Side-chain choices in an antibody Fv against very-short-patch-repair endonuclease

The target is bacterial very-short-patch-repair endonuclease: MSDHTYPHTARFAHDLRANPTLAEIRLWSVLRKRQRAGIRFRRQHAIGPFVVDFCAPRLKLVIEVDGGQHVDLHEYDQRRTAYLAAHGYRVLRFWNNQIMDDLNAVVITIENAVDKLIEEKNNHTKE

The starting antibody Fv is: VH: QVQLVQSGAEVKKPGASVKVSCKASGYDSTLRTINWMRQAPGQGLEWMGWIARILRYPTYADKFQGRVTFTLDTSISTAYMELSRLRSDDTAVYYCARADLPGDSRLFYLAIWGQGTLVTVSS VL: DVVMTQSPLSLPVTLGQPASISCRSSQSLVDSKGNTGLHWYLQKPGQSPQLLIYLVSNRASGVPDRFSGSGSGTDFTLKISRVEAEDVGVYYCMQVRKSPFTFGQGTKLEIK

Structure prediction before any mutation:
Amino acid sequence: MSDHTYPHTARFAHDLRANPTLAEIRLWSVLRKRQRAGIRFRRQHAIGPFVVDFCAPRLKLVIEVDGGQHVDLHEYDQRRTAYLAAHGYRVLRFWNNQIMDDLNAVVITIENAVDKLIEEKNNHTKE
Amino acid sequence: QVQLVQSGAEVKKPGASVKVSCKASGYDSTLRTINWMRQAPGQGLEWMGWIARILRYPTYADKFQGRVTFTLDTSISTAYMELSRLRSDDTAVYYCARADLPGDSRLFYLAIWGQGTLVTVSS
Amino acid sequence: DVVMTQSPLSLPVTLGQPASISCRSSQSLVDSKGNTGLHWYLQKPGQSPQLLIYLVSNRASGVPDRFSGSGSGTDFTLKISRVEAEDVGVYYCMQVRKSPFTFGQGTKLEIK
């Protein structure tokens, strides 16, 4: 979903892409290469009024990297989650330490989710 | 059922490279995530790493980092392992195996193994 | 690396008798979802390894019910209630909790 409707979100996404965390850098190194197999991931991608850490738009798959507890942002996160769900997005969330200490498990989880989403897309095409 | 069929035995000299193929065939010939193991004569099994099919992201055990490369050719359902700068202690049977994930687990298991490829490195 | 230690390394057994193989890991194999990344494989003479038990206690498809797995955390056991001739081979435990994934040294089961 290209967000020409929300130009302030596009500017915000640009600024975030300039200042990634270490965990975001590490995960992007997994997602950005030609190992995408026809699935293109984008970082700090705008979806409506929200910016997500990573997205494969063709699969409507969002990947979020969380730094820990974000209780102070609870209401924002709930609206964001509801918006993404209402627009058919699947969201995977990983903690910074999972990415830094347990990257293989993160990759396996993403691989499995992509497989399921490709299978679901193929089934809807046949129906 | 899916089968993994590996390339034949090879004899190499020290310093050479070897490329072992692993082809998925049969009813469900999807590669999925392919793991590579080896087993030196009379020794146990050693995990070398794996490659994610869709992300094409390889993970190598530290011991092999810099000498091993995993690749895929999904058009012919084949995975490859290339090991360079061979030494005599690289003599082993090399196995590929396909990983499956039970339920919602992130912990895979290796249900389907290739028949193994003997690589002999002799001076 | 997570070290997997099997005992015994050699297990001669009388046909029809029970057998028990121990596997100990140097670290907990429990992940954040509570699953335990421990599997058992059998390598019969001249064959590739085959999966017996996954996630501690689940039998793989086609594995007879005389095989069972148990354990928690760092200590695991594979049991065969009545050893048959076809059970001969080398048994390996494998951890998949932390990279690099590692196998035990193997337990060679032989019929006396």

Nothing here rests on measurement; every structure and every effect on binding is predicted.

We begin with H:Arg106Pro in CDR-H3 (H: and L: mark the binder's heavy and light chains, target residues have no prefix, and each chain is numbered sequentially). Against the target, this form is predicted to perform far better than the starting design. With arginine, the Fv has no reliable placement on the target. With proline it has one, and the ring rests on Ala105 and Ile108 in a target helix. This nonpolar patch probably suits a compact hydrocarbon better than a long, charged side chain. The mutant becomes the incumbent, the best design so far and the base for further mutation.

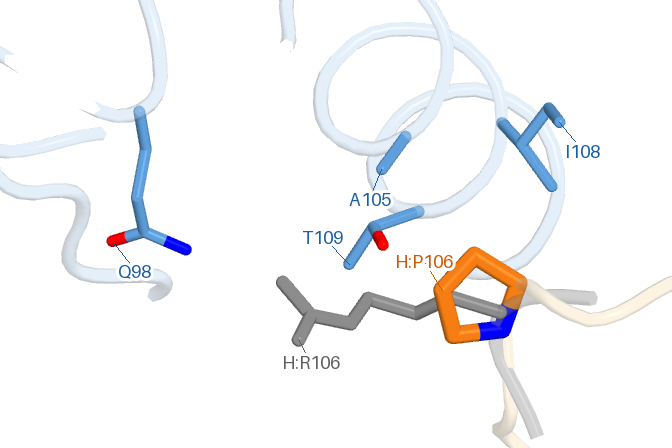
H:Arg106Pro beside Ala105, Ile108 and Thr109, with the old side chain gray, the new one orange and target residues blue. Here and below, any dashes link polar atoms that lie close in one sampled model; the description keeps to bonds found in a majority of the models.

In terms of predicted binding, H:Ile54Leu + L:Arg97Leu makes the binder far inferior to the incumbent. In CDR-H2, leucine keeps the backbone hydrogen bond to Glu111 and the packing on Glu111, Val114 and Asp115, but misses Ile118. In CDR-L3, a salt bridge to Asp102 gives way to a leucine with no lasting partner. H:Asp104 also loses its hydrogen bond to Asn112, and H:Pro106 leaves Ile108. Either mutation could contribute.

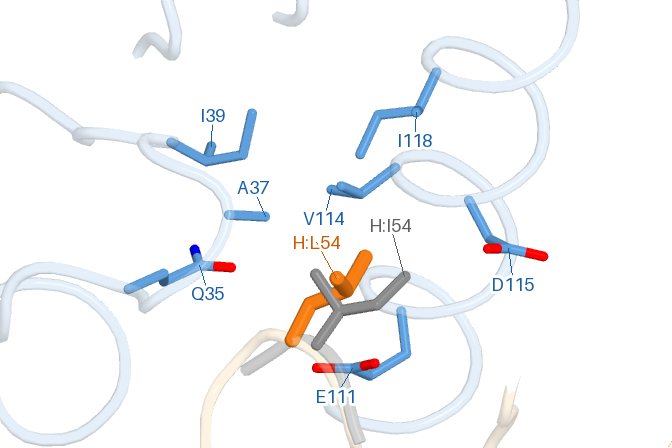
H:Ile54Leu with Glu111, Val114, Asp115 and Ile118.

Where H:Ile54Leu is made alone, computed affinity slips. The backbone bond to Glu111 survives, but packing on Asp115 and Ile118 goes, and neighbouring H:Leu55 comes off Ile110. Leucine branches one carbon farther out than isoleucine and apparently fits this helix face less well. Since the previous pair falls further, the salt bridge from L:Arg97 probably matters too.

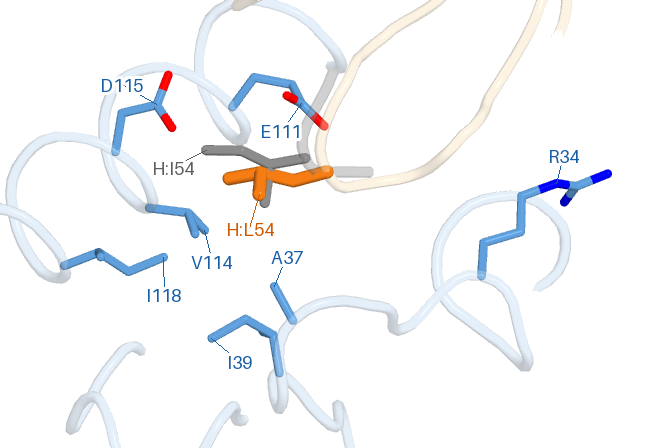
H:Ile54Leu among Ile39, Glu111, Val114, Asp115 and Ile118.

Relative to the incumbent, H:Leu55Ile in CDR-H2 makes the Fv a poorer predicted binder. Isoleucine retains leucine's packing on Ile110 and Glu111 and its backbone bond to Glu111, and even adds Val30. Over in CDR-H3, however, H:Asp104 loses Asn112 and H:Pro106 loses Ile108. Branching close to the backbone may shift how the whole Fv sits, so an added contact must be weighed against changes elsewhere.

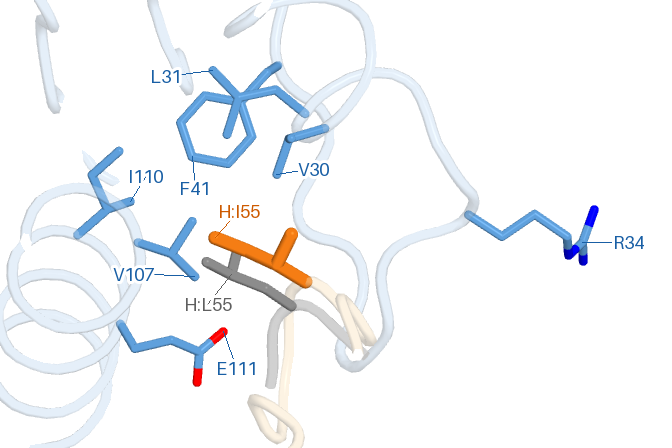
H:Leu55Ile with Val30, Val107, Ile110 and Glu111.

Engineered into the incumbent, H:Leu55Asn greatly loosens modelled binding. Leucine lies against Ile110 and Glu111, whereas the asparagine mutant has no dependable binding orientation from which to read contacts. The side chains are similar in size, so polarity is the likely problem: an amide gives up water here with little in return.

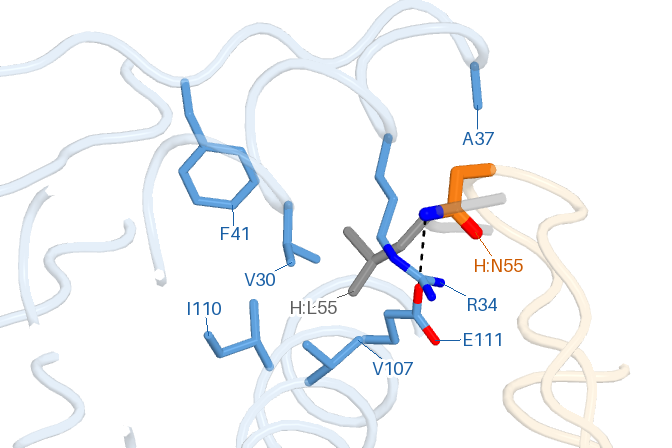
H:Leu55Asn with Val30, Phe41, Ile110 and Glu111.

The H:Ile54Leu + H:Arg56Leu form is predicted to perform worse than the incumbent. H:Arg56 in CDR-H2 holds a positive charge near Arg36, and leucine replaces that possible repulsion with packing. But H:Leu54 again misses Ile118, and the CDR-H3 links from H:Asp104 to Asn112 and from H:Pro106 to Ile108 disappear. Any electrostatic relief seems too small to offset H:Ile54Leu.

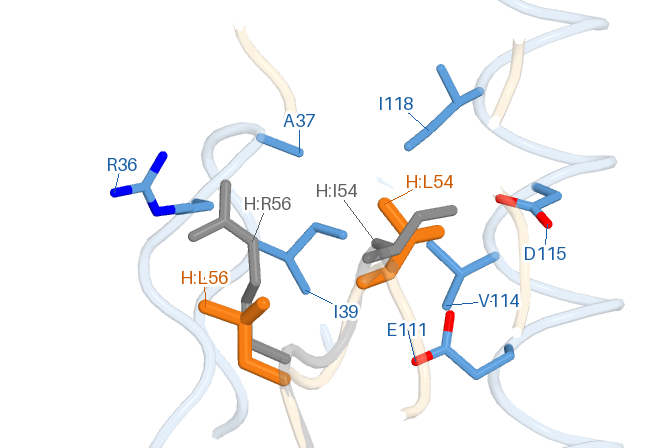
H:Ile54Leu + H:Arg56Leu with Arg36, Glu111, Val114 and Ile118.

As a binder, H:Thr59Asn + H:Pro106Asp is expected to be far inferior to the incumbent. In CDR-H2, asparagine reproduces threonine's hydrogen bond and packing with Asn104. Aspartate, though, trades proline's hold on Ala105 and Ile108 for a hydrogen bond and packing with Thr109. H:Asp104 loses both Asn112 and its salt bridge to Lys116, and H:Leu55 stops packing on Glu111. A charge beside the nonpolar patch is the likelier cause, although the pair does not isolate it.

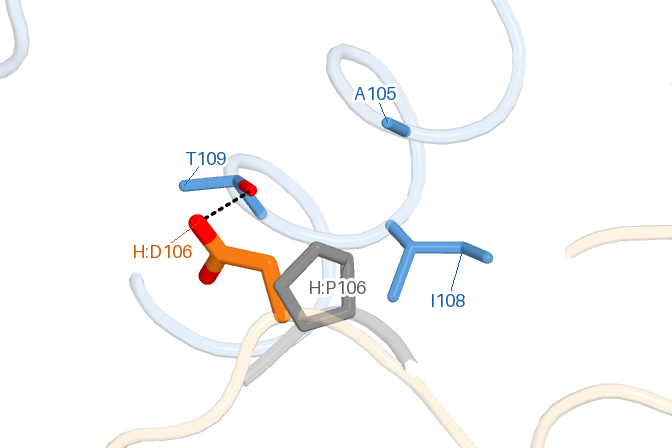
H:Pro106Asp with Ala105, Ile108 and Thr109.

With H:Thr33Ile + H:Phe108Met, predicted affinity climbs. Threonine in CDR-H1 only grazes Glu111, while isoleucine packs against both Glu111 and Ile108. In CDR-H3, methionine meets Ile108 just as phenylalanine does. Fuller nonpolar cover of Ile108 is a plausible explanation, but the flexible methionine may also fit better. Both mutations pass into the new incumbent.

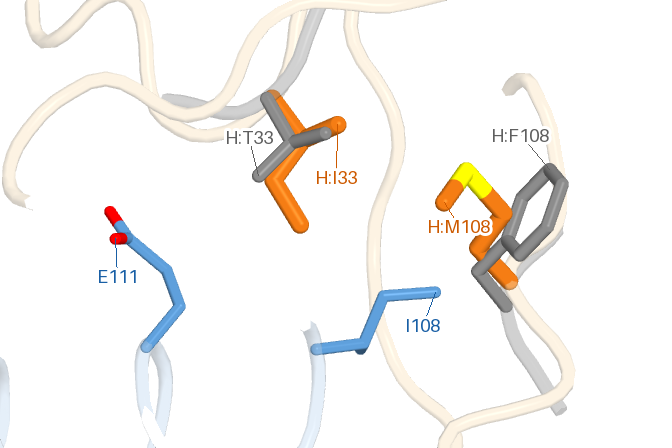
H:Thr33Ile + H:Phe108Met with Ile108 and Glu111.

Relative to this incumbent, H:Arg56Tyr + H:Tyr57Phe gives a roughly equivalent predicted binder. Arginine now only skims Arg34 and Arg36, and its replacement packs on Arg36 and hydrogen-bonds to it. Next door in CDR-H2, phenylalanine keeps tyrosine's contacts with Val30 and Val107 but drops Arg34, while H:Ile33 loses Ile108. Gains and losses may cancel, and the incumbent stays.

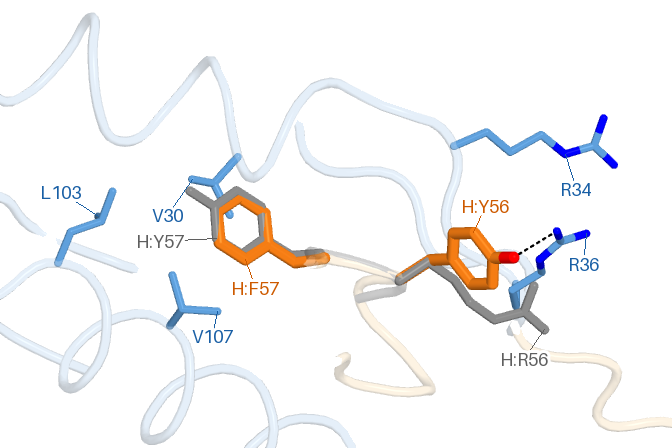
H:Arg56Tyr + H:Tyr57Phe with Val30, Arg34, Arg36 and Val107.

Built into the incumbent, H:Thr30Asn + H:Pro58Ala tightens computed binding. H:Thr30 in CDR-H1 has no stable partner, whereas the longer asparagine hydrogen-bonds to Asp115. H:Pro58 in CDR-H2 merely brushes Arg34, and alanine makes no persistent contact, yet adjacent H:Tyr57 gains packing on Leu103 and a hydrogen bond to Asn104. Removing proline's constraint may let the loop settle, though either mutation could drive the gain. It comes despite H:Ile54 losing Ile118 and H:Asp104 losing Asn112. This mutant becomes the incumbent.

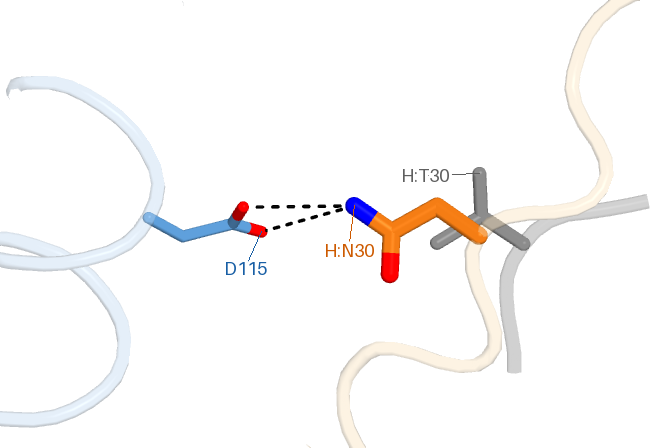
H:Thr30Asn with Asp115.

Against the target, the H:Arg53Tyr + H:Ile54Gln form is modelled as performing worse than the incumbent. Both CDR-H2 positions keep their backbone bonds to Glu111. Tyrosine exchanges arginine's salt bridge with Asp115 for a hydrogen bond to Arg36, and glutamine packs on Ile118 instead of Asp115. Elsewhere, H:Thr74 reaches Arg36 and H:Gly103 gains a backbone bond to Asn112. These additions apparently do not repay the lost grip on Asp115.

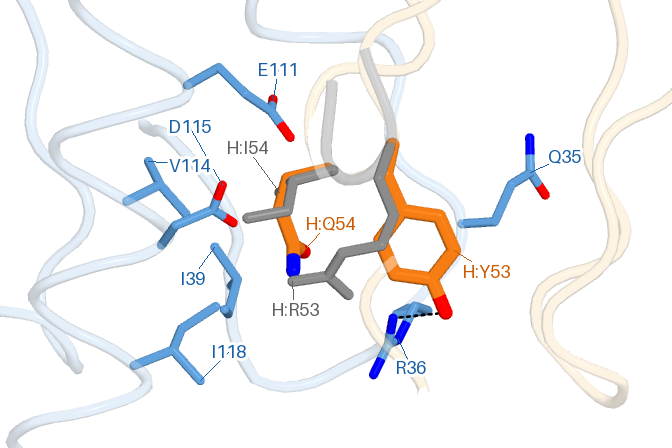
H:Arg53Tyr + H:Ile54Gln with Arg36, Glu111, Asp115 and Ile118.

In predicted binding, H:Ala52Tyr + H:Leu55Trp leaves the Fv far inferior to the incumbent. Tyrosine keeps alanine's packing on Glu111 and adds a hydrogen bond to the Asn112 backbone. Tryptophan spreads over Arg34, Arg36, Phe41, Glu111 and Val114, but lacks leucine's Ile110 contact and backbone bond to Glu111. Meanwhile H:Ile33 leaves Ile108 and Glu111, and H:Trp50 leaves Val107. The added bulk in CDR-H2 probably props the binder away from the helix.

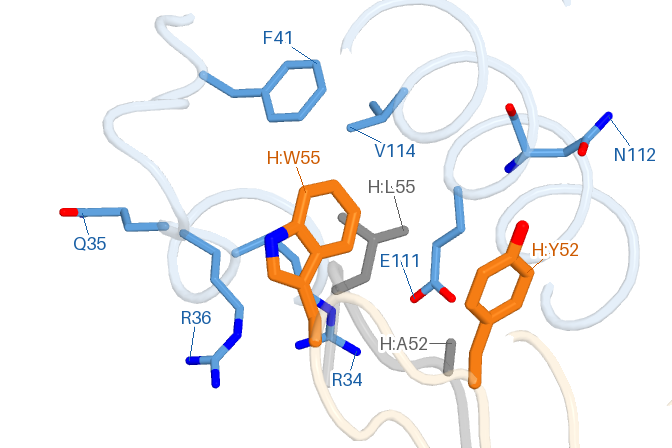
H:Ala52Tyr + H:Leu55Trp with Arg34, Arg36, Phe41, Glu111 and Asn112.

Where H:Ala58Thr + H:Pro102Glu is made, computed affinity is essentially preserved. Neither position, in CDR-H2 and CDR-H3 respectively, engages the target consistently before or after. H:Gly103 gains backbone hydrogen bonds to Asn112 and Lys116 while H:Asp104 loses its salt bridge to Lys116, seemingly an even exchange. Neither mutation is kept.

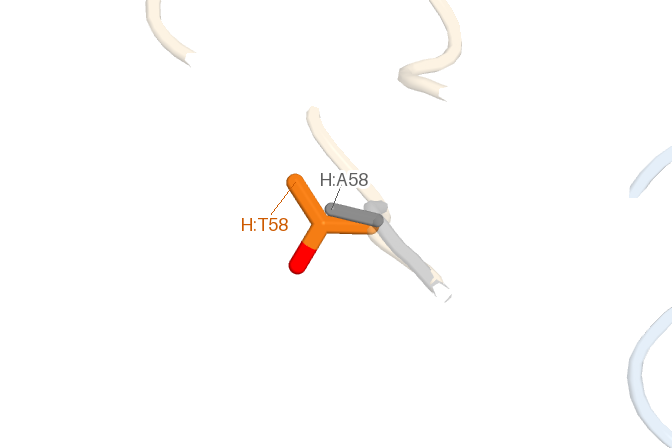
H:Ala58Thr, with no target residue near enough to draw.

Compared with the incumbent, H:Leu55Lys + H:Met108Val makes a much poorer predicted binder. Leucine's contacts with Ile110 and Glu111 and methionine's with Ile108 give way to a complex too uncertain to interpret. Lysine might look like a partner for Glu111, but it puts a charge where even neutral asparagine fares badly. The shorter valine may add to the damage.

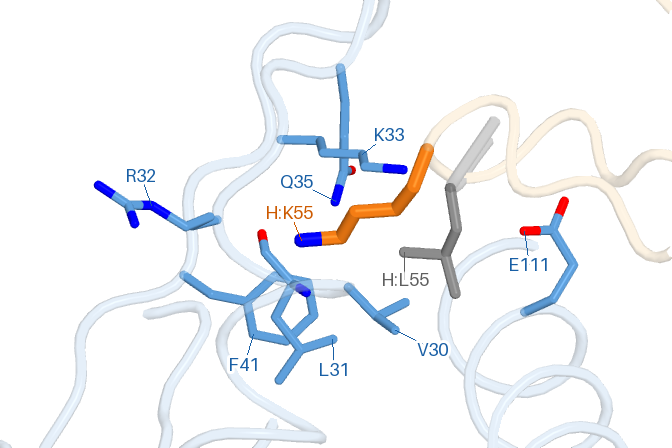
H:Leu55Lys, laid onto the earlier design's pose, with Val30, Leu31, Phe41 and Glu111.

Engineered into the incumbent, H:Ile33Phe + H:Pro106Met leaves modelled binding about the same. Phenylalanine takes over isoleucine's packing on Ile108 and Glu111, and methionine takes over proline's on Ala105 and Ile108. This suggests that H:106 needs nonpolar character more than proline's particular ring. The incumbent is unchanged.

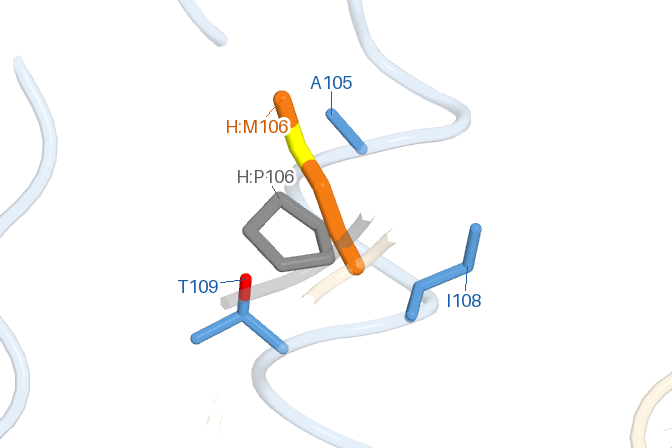
H:Pro106Met with Ala105, Ile108 and Thr109.

The L:Val96Thr + L:Lys98Arg form is predicted to perform on a par with the incumbent. These conservative CDR-L3 changes flank L:Arg97, but neither the old nor the new residues hold on to the target. Once again, backbone bonds from H:Gly103 to Asn112 and Lys116 replace the H:Asp104 salt bridge. The pair is not carried forward.

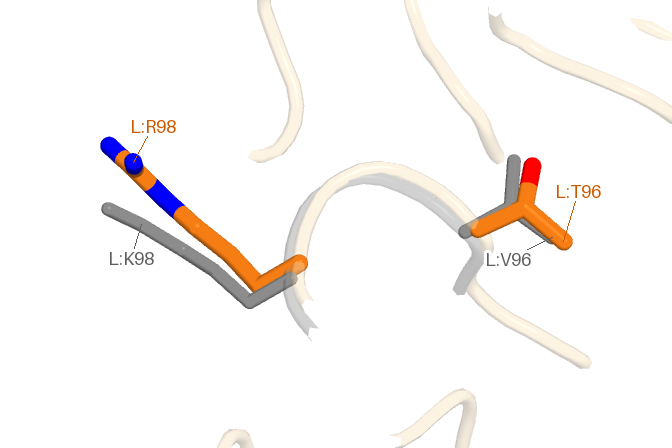
L:Val96Thr + L:Lys98Arg, with no target residue within drawing range.

In terms of binding, H:Tyr57Phe + H:Gly103Leu is expected to be about level with the incumbent. Phenylalanine lacks the hydroxyl and loses the hydrogen bond to Asn104, but still lies against Val30, Leu103 and Val107, so the ring seems to do most of the work. In CDR-H3, glycine has only glancing contact with Asn112 and Lys116, and leucine finds no regular partner. The incumbent stands.

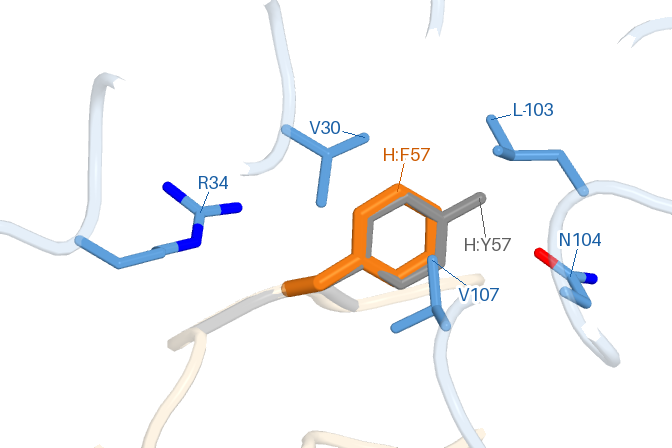
H:Tyr57Phe with Val30, Leu103, Asn104 and Val107.

The best design overall carries H:Thr30Asn + H:Thr33Ile + H:Pro58Ala + H:Arg106Pro + H:Phe108Met. It has a confidently modelled interface and is predicted to bind far better than the start.

Its sequence is: VH: QVQLVQSGAEVKKPGASVKVSCKASGYDSNLRIINWMRQAPGQGLEWMGWIARILRYATYADKFQGRVTFTLDTSISTAYMELSRLRSDDTAVYYCARADLPGDSPLMYLAIWGQGTLVTVSS VL: DVVMTQSPLSLPVTLGQPASISCRSSQSLVDSKGNTGLHWYLQKPGQSPQLLIYLVSNRASGVPDRFSGSGSGTDFTLKISRVEAEDVGVYYCMQVRKSPFTFGQGTKLEIK

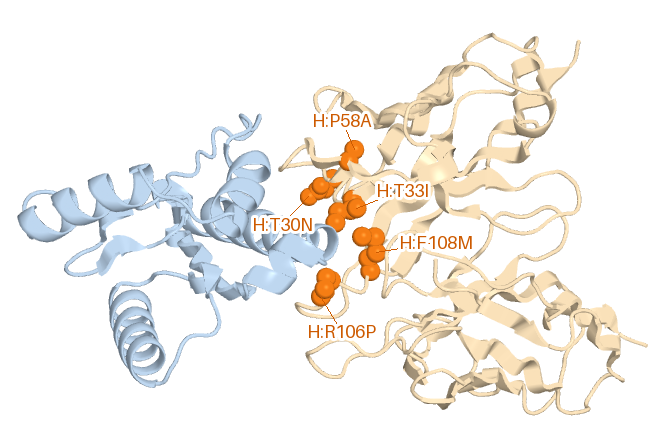
The whole final complex, with the target pale blue, the binder pale orange and side chains that differ from the start as orange spheres.

The predictions favor a binder that covers the target's helical surface from Leu103 to Lys116 with well-fitted nonpolar side chains. Ile108 is the hub, surrounded by H:Ile33, H:Trp50, H:Leu101, H:Pro106 and H:Met108. Isoleucine or phenylalanine serves at H:33, and proline or methionine at H:106. CDR-H2 grips Glu111 through backbone hydrogen bonds from H:53 to H:55, and here shape matters: isoleucine is preferred at H:54 and leucine at H:55, each over its isomer. An aromatic ring at H:57 covers Val30, Leu103 and Val107.

Around this core, the favored design offers polar partners: H:Asn30 and H:Arg53 for Asp115, H:Thr59 for Asn104, and L:Arg97 for Asp102. The bridge from H:Asp104 to Lys116 appears replaceable by backbone bonds, and H:56, H:58, H:102, H:103, L:96 and L:98 show some latitude.

The predictions argue against charge at H:106 and polar side chains at H:55. On the evidence of paired mutations, they also disfavor large aromatics at H:52 and H:55 together, and giving up the salt bridges to Asp102 and Asp115. Extra contacts at one position are a poor bargain when other loops lose their hold on the helix.